Target, a restriction endonuclease from Actinomycetes (possibly one domain of it): MRPNTHTVLYDPHGYFGAELPLDRVPYERLITAVLSWTDPATLPPHDYEQIALQLTGHARAVATDVRHHTDLLDDKSGPRALAEIILAEAQRRLDASHKGTLACVQNRARLVRALYERLDRLQPAPGDRTA

Starting binder, a nanobody: QVQLVETGGGLVQAGGSLRLSCAASGRPSDILTMAWFRQAPGTEREFVALIFENILTLYADSVKGRFVISRDNDKNMAYLQMNSLKSEDTAIYYCGASSNDLLPYIGREGAMDYWGQGTQVTVSS

Modelled complex:
């Protein structure tokens, strides 16, 4: 048995595997497509509901990662306070019921994008460790 | 180019199940969307189901809850599990594929860049 290679394939803890390797590229492709749509009649409402559901689930996964990085910040720091506000706003938007409309799908897509932008700012840039 | 080959069609009694397979060959790594359509005699080809990447599935209302599309990227396969079949499901089933990121055309016949030759599904009473 190849130990770490197979174990990294999301062992019995599938919970950790689901959190660590965000499936970012497919979702960014979906977000790009959704944000390019201009005609609300492109899809019927039930298809928009399914897309919104998928984006909501992904946004929650990204928000979990943002929360994990936020918890590493000093409790009283300004960056932590800002991240807490962003997470609270994201939670309110994700808890609101979604509609089967293009507008709702696009709002969810923008939320996923915003959460990734926050996540990127909370992670060390690859070249910044020398500073 | 991509070639698509469907298998798994046949005759089944109403209430039964079939699993269709679509094997992609050629340059299948360029495929973002795989889909199933069907055409009964005297009708236009109609959308059944699609899978975008490995993250989004959409279904026609007439099959929702009965059919499940899935994909195995390692084997370059797409599958359509058809349960609780009805006589109205009798048709030639076609696999379609698209290398395009333009989801607004997904679910429409013109959105697919490649088509298989089809497999017959017949549901008897």
């Amino acid at each position: 048995m190849r130990p770490n290679t197979h174990t990294v394939l999301y062992d019995p803890h599938g919970y950790f595997g689901a959190e660590l390797p965000l499936d970012r590229v497919p979702y960014e492709r979906l977000i790009t497509a959704v944000l390019s749509w201009t005609d609300p009649a492109t899809l019927p409402p039930h298809d928009y509901e399914q897309i919104a559901l998928q984006l909501t689930g992904h946004a929650r996964a990204v928000a979990t990662d943002v929360r994990h990085h936020t918890d590493l910040l000093d409790d009283k720091s300004g960056p932590r306070a800002l991240a807490e506000i962003i997470l609270a706003e994201a939670q309110r938007r994700l808890d609101a019921s979604h509609k089967g409309t293009l507008a709702c799908v696009q709002n969810r897509a923008r939320l996923v994008r915003a959460l990734y932008e926050r996540l990127d700012r909370l992670q060390p840039a690859p070249g910044d460790r020398t500073a | 180019q991509v070639q698509l080959v469907e298998t798994g069609g046949g005759l089944v009694q109403a209430g039964g199940s079939l699993r269709l397979s679509c094997a992609a060959s050629g340059r299948p790594s360029d495929i973002l969307t795989m889909a199933w359509f069907r055409q009964a005699p005297g009708t236009e080809r109609e959308f059944v189901a699609l899978i975008f990447e490995n993250i989004l599935t959409l279904y026609a209302d007439s099959v929702k809850g009965r059919f499940v599309i899935s994909r195995d990227n390692d084997k370059n396969m797409a599958y359509l599990q058809m349960n609780s079949l009805k006589s109205e499901d009798t048709a030639i089933y076609y696999c379609g594929a698209s290398s395009n990121d333009l989801l607004p055309y997904i679910g429409r016949e013109g959105a697919m860049d490649y088509w298989g030759q089809g497999t017959q599904v017949t549901v008897s009473s």

The site is mostly helical, covering target residues from D23 to A33 and from H46 to Q54, with W37, T42, L43 and P44 in loops. Initially, the binder's CDR2 lies against the helices, its framework D61 hydrogen-bonds to target H46, and its CDR3 reaches target W37 and T42. Numbering is sequential along each chain.

All structures and binding effects here are inferred by computation, not observed. Each candidate is made from and compared with the reference, the best design so far.

## Candidate 1: position 58

Q: Binder L58 in CDR2 packs against target D47 and Q50. What does L to V at position 58 do?

A: Computed binding falls sharply, and no reliable pose emerges. Valine is shorter and branches nearer the backbone, so it may not reach the helix as leucine does.

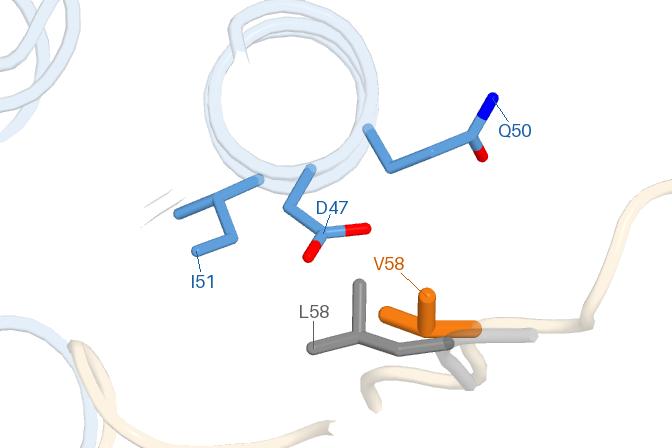
L to V at position 58 beside target D47, Q50 and I51, with the old side chain gray, the new one orange and target residues blue. Dashes in these pictures mark polar contacts in a single prediction; only those that persist from model to model count as bonds in the text.

## Candidate 2: position 107

Q: Binder G107 in CDR3 has no steady target contact. How does G to H at position 107 fare?

A: The calculation favors it, and it becomes the reference. H107 packs against target L43 and P44 and hydrogen-bonds to D47, while binder L102 gains packing and a backbone hydrogen bond with target W37. Histidine's polar ring probably suits this mix of nonpolar surface and acid.

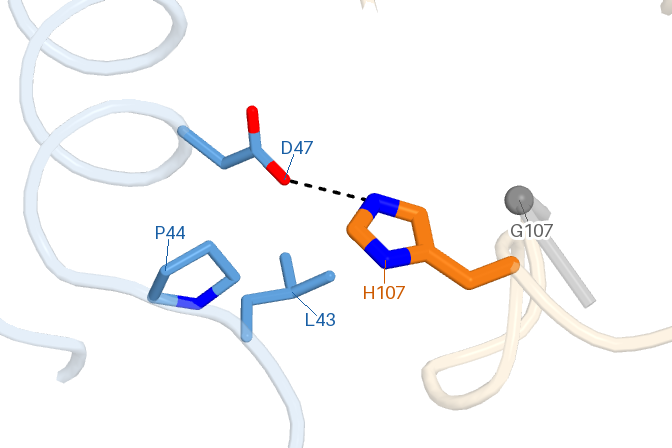
G to H at position 107, with target L43, P44 and D47.

## Candidate 3: position 58

Q: Binder L58 rests on target D47 and Q50. What follows from L to F at position 58?

A: It is strongly disfavored by the calculation. F58 keeps those partners and adds target I51, and binder T57, D101 and L103 gain contacts. However, binder D61 loses its hydrogen bond to target H46, and binder L102 leaves target W37. The ring may fit only by displacing other parts of the interface.

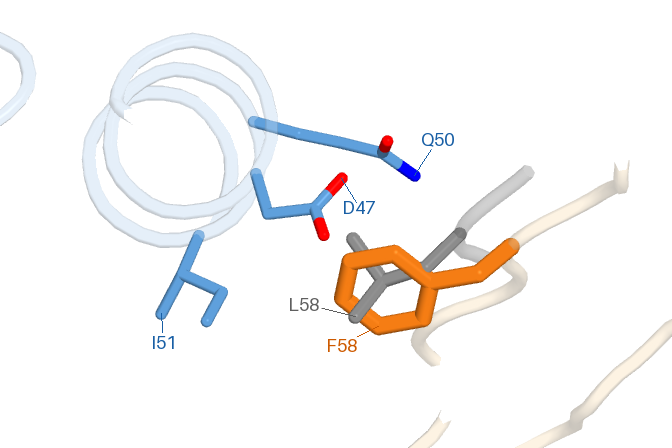
L to F at position 58, with target D47, Q50 and I51.

## Candidate 4: positions 52, 53, 58 and 103

Q: Binder F52 packs on target R29 and L30, and binder E53 touches target P26 and forms a salt bridge with R29. Binder L58 meets target D47 and Q50, and binder L103 grazes target W37. What about F to E at position 52, E to Q at 53, L to H at 58 and L to Y at 103?

A: Computed binding drops steeply, without a dependable pose. Losing nonpolar packing and the salt bridge could both matter, but the mutations cannot be judged separately.

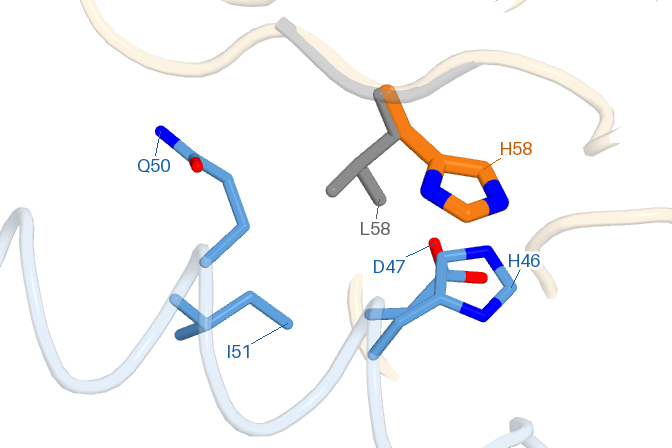
L to H at position 58, laid onto the reference pose, with target H46, D47, Q50 and I51.

## Candidate 5: position 104

Q: Binder P104 in CDR3 packs against target W37. What does P to V at position 104 bring?

A: Computed binding goes down. V104 only brushes target W37, and binder L103 packs there in place of L102. Proline's rigid ring probably helps hold the loop against the tryptophan.

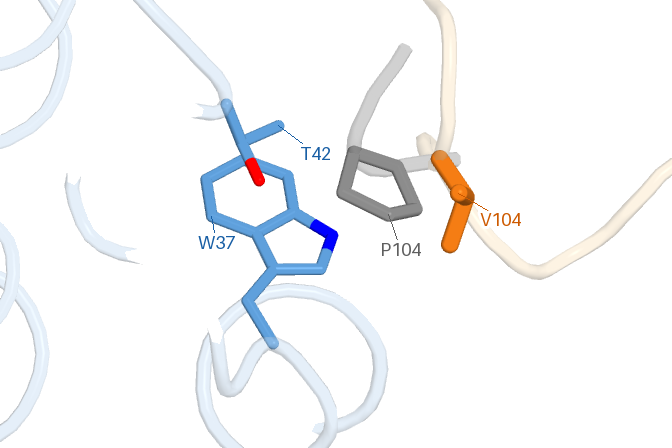
P to V at position 104, with target W37 and T42.

## Candidate 6: positions 53, 55, 58 and 101

Q: Binder E53 meets target P26 and R29, while binder I55 packs on target P26, Y27 and L30 and makes a backbone hydrogen bond to Q54. Binder L58 contacts target D47 and Q50, and binder D101 skims target T32 and A33. How do E to V at position 53, I to H at 55, L to D at 58 and D to L at 101 fare?

A: The calculation heavily disfavors the set and finds no trustworthy pose. Possible causes include the missing salt bridge, a polar ring on a nonpolar patch, and an acid placed near target D47.

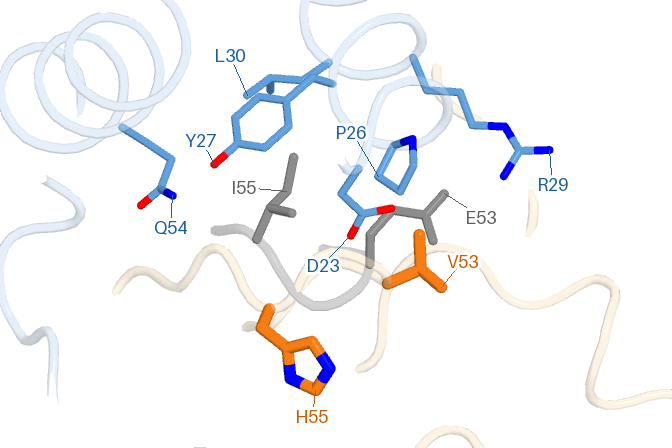
I to H at position 55 and E to V at 53, laid onto the reference pose, with target P26, Y27, R29 and L30.

## Candidate 7: positions 52, 59, 105 and 106

Q: Binder F52 packs on target R29 and L30, and binder I106 on target L43. Binder Y59 lightly touches target H46 and D47, as binder Y105 does target T42. What comes of F to L at position 52, Y to L at 59, Y to F at 105 and I to L at 106?

A: Computed binding goes far down, and the pose is uncertain. All the new side chains are hydrophobic, so shape may matter as well as greasiness, though no single mutation can be blamed.

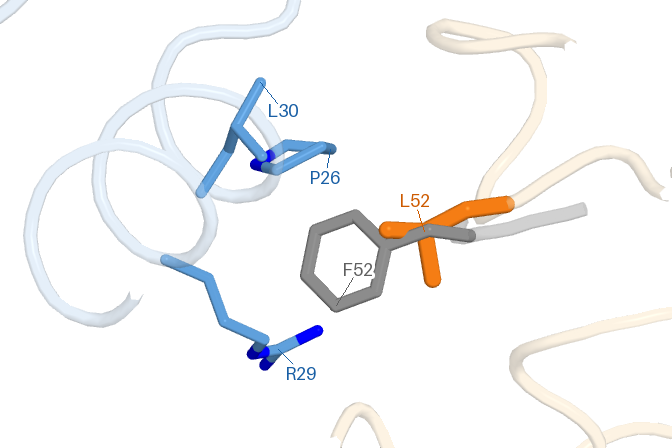
F to L at position 52, with target P26, R29 and L30.

## Candidate 8: positions 28, 105, 110 and 112

Q: Binder P28 in CDR1 and G110 and M112 in CDR3 lack steady target contacts, while binder Y105 grazes target T42. What about P to T at position 28, Y to H at 105, G to S at 110 and M to Y at 112?

A: Computed binding goes up, and the new reference carries all four mutations. H105 still only grazes target T42, and the others make no steady contact. The contacts do not explain the gain or single out a mutation.

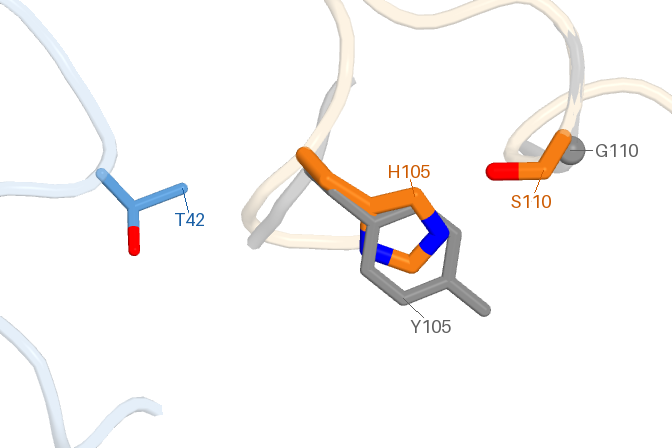
Y to H at position 105 and G to S at 110, with target T42.

## Candidate 9: position 102

Q: Binder L102 packs on target W37 and makes a backbone hydrogen bond to it. What does L to W at position 102 do?

A: This mutation is strongly disfavored by the calculation. W102 loses both interactions and just brushes target A33, while binder L58 loses its packing on target I51. The large ring probably cannot occupy leucine's place.

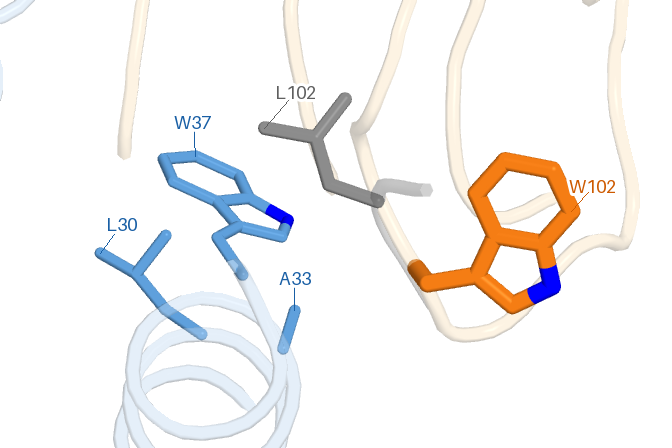
L to W at position 102, with target L30, A33 and W37.

## Candidate 10: positions 32, 53, 56 and 59

Q: Binder L32 in CDR1 packs on target R29, and binder E53 pairs with that arginine and touches target P26. Binder L56 lies on target I51 and Q54, and binder Y59 skims target H46 and D47. What follows from L to E at position 32, E to T at 53, L to F at 56 and Y to R at 59?

A: Computed binding declines greatly. The salt bridge to target R29 passes to binder E32, while T53 keeps only target P26. Binder F56 adds target L30, and binder R59 makes backbone hydrogen bonds with target H46 and Q50. These plausible contacts leave the decline unexplained.

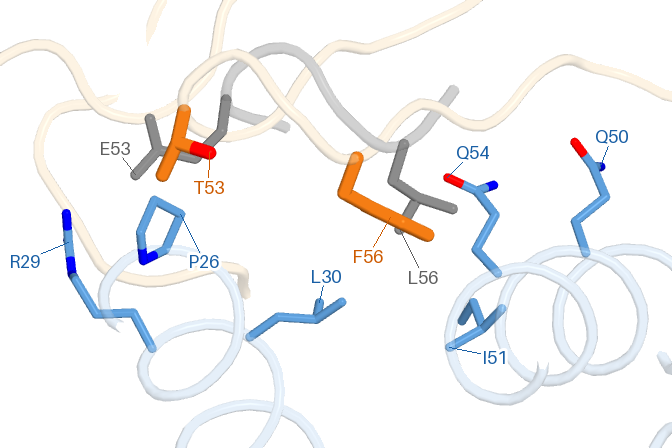
L to F at position 56 and E to T at 53, with target P26, R29, L30, I51 and Q54.

## Candidate 11: position 54

Q: Binder N54 in CDR2 now makes only light contact with target D23 and P26. How does N to R at position 54 fare?

A: Computed binding is essentially unchanged, and the reference stays. R54 touches the same residues just as lightly, with no salt bridge to target D23, which suggests a tolerant edge position.

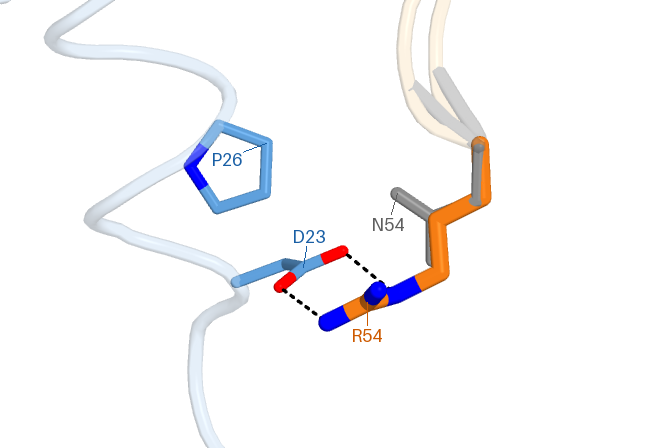
N to R at position 54, with target D23 and P26.

## Candidate 12: position 102

Q: Binder L102 holds target W37 through packing and a backbone hydrogen bond. What about L to A at position 102?

A: The calculation disfavors it. A102 has no steady contact, binder L103 moves onto target W37, and binder L58 loses target I51. Since tryptophan also fares poorly here, a medium-sized side chain seems to position the backbone best.

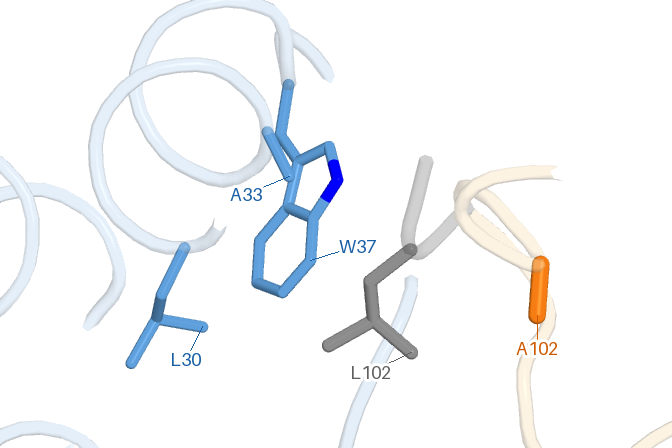
L to A at position 102, with target L30, A33 and W37.

## Candidate 13: position 55

Q: Binder I55 covers target P26, Y27 and L30, and its backbone hydrogen-bonds to target Q54. What does I to W at position 55 bring?

A: Computed binding plunges, leaving no convincing pose. This nonpolar patch probably accommodates compact isoleucine more readily than a broad ring.

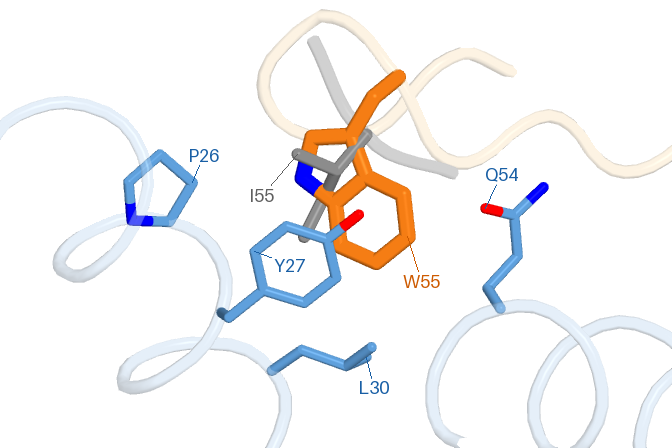
I to W at position 55, with target P26, Y27, L30 and Q54.

## Candidate 14: positions 58, 101, 105 and 106

Q: Binder L58 packs on target D47, Q50 and I51, and binder I106 on target L43. Binder D101 grazes target R29, T32 and A33, and binder H105 grazes target T42. What comes of L to Y at position 58, D to F at 101, H to L at 105 and I to Y at 106?

A: The set is strongly disfavored by the calculation. The pose shifts: both new tyrosines hydrogen-bond to target D47, binder F101 engages target L30 and W37, and binder L105 makes no steady contact. Binder D61 loses its hydrogen bond to target H46, and binder L102 leaves target W37. Those losses echo candidate 3, so bulk at position 58 may contribute.

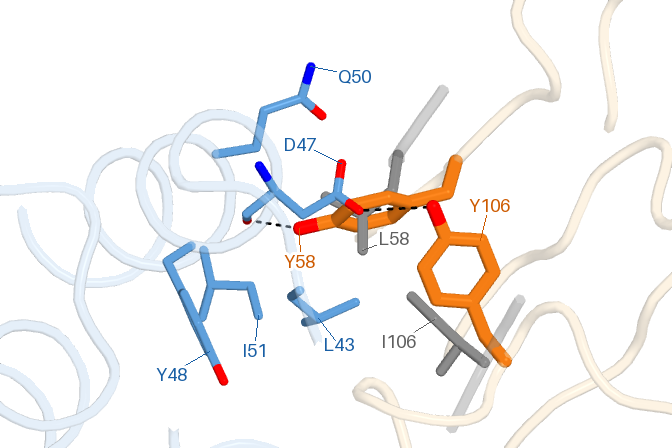
L to Y at position 58 and I to Y at 106, with target L43, D47, Q50 and I51.

## Candidate 15: position 32

Q: Binder L32 packs against target R29. What does L to N at position 32 do?

A: Computed binding holds about level, so the reference stays. N32 has no steady target contact, suggesting that leucine's packing here contributes little.

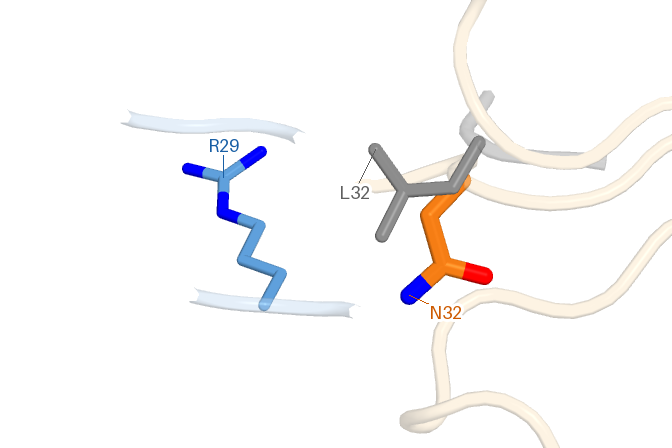
L to N at position 32, with target R29.

## What the predictions favor

The best design is candidate 8, with a confidently modelled interface and far better computed binding than the start. It carries G to H at position 107, P to T at 28, Y to H at 105, G to S at 110 and M to Y at 112.

Its sequence: QVQLVETGGGLVQAGGSLRLSCAASGRTSDILTMAWFRQAPGTEREFVALIFENILTLYADSVKGRFVISRDNDKNMAYLQMNSLKSEDTAIYYCGASSNDLLPHIHRESAYDYWGQGTQVTVSS

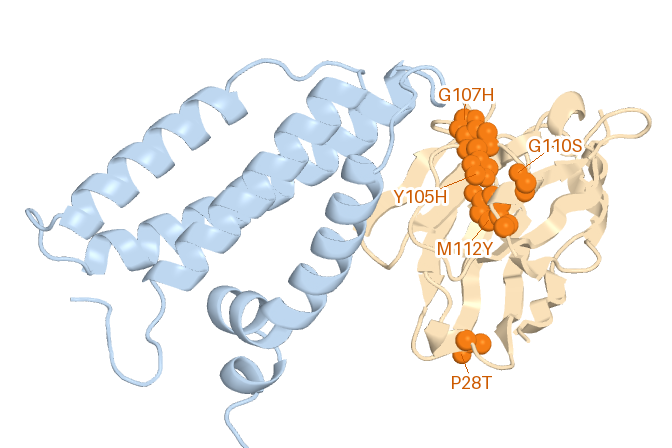
The whole final complex, with the target pale blue, the binder pale orange and side chains that differ from the start as orange spheres.

On the helices, the predictions favor medium-sized aliphatic side chains: binder I55 on target P26, Y27 and L30, and binder L58 on target D47, Q50 and I51. Binder F52 and E53 at target R29, and binder L56 at target I51, also look worth keeping, although they change only in groups. So does the hydrogen bond from binder D61 to target H46.

In CDR3, the predictions favor binder L102 and rigid P104 against target W37, with binder H107 supplying a polar ring between target P44 and D47. Binder I106 adds packing on target L43.

Binder positions 32 and 54 tolerate the mutations tried. The calculation disfavors large rings at binder positions 55, 58 and 102, smaller side chains at 58 and 102, and new contacts that come at the expense of those with target W37 and H46.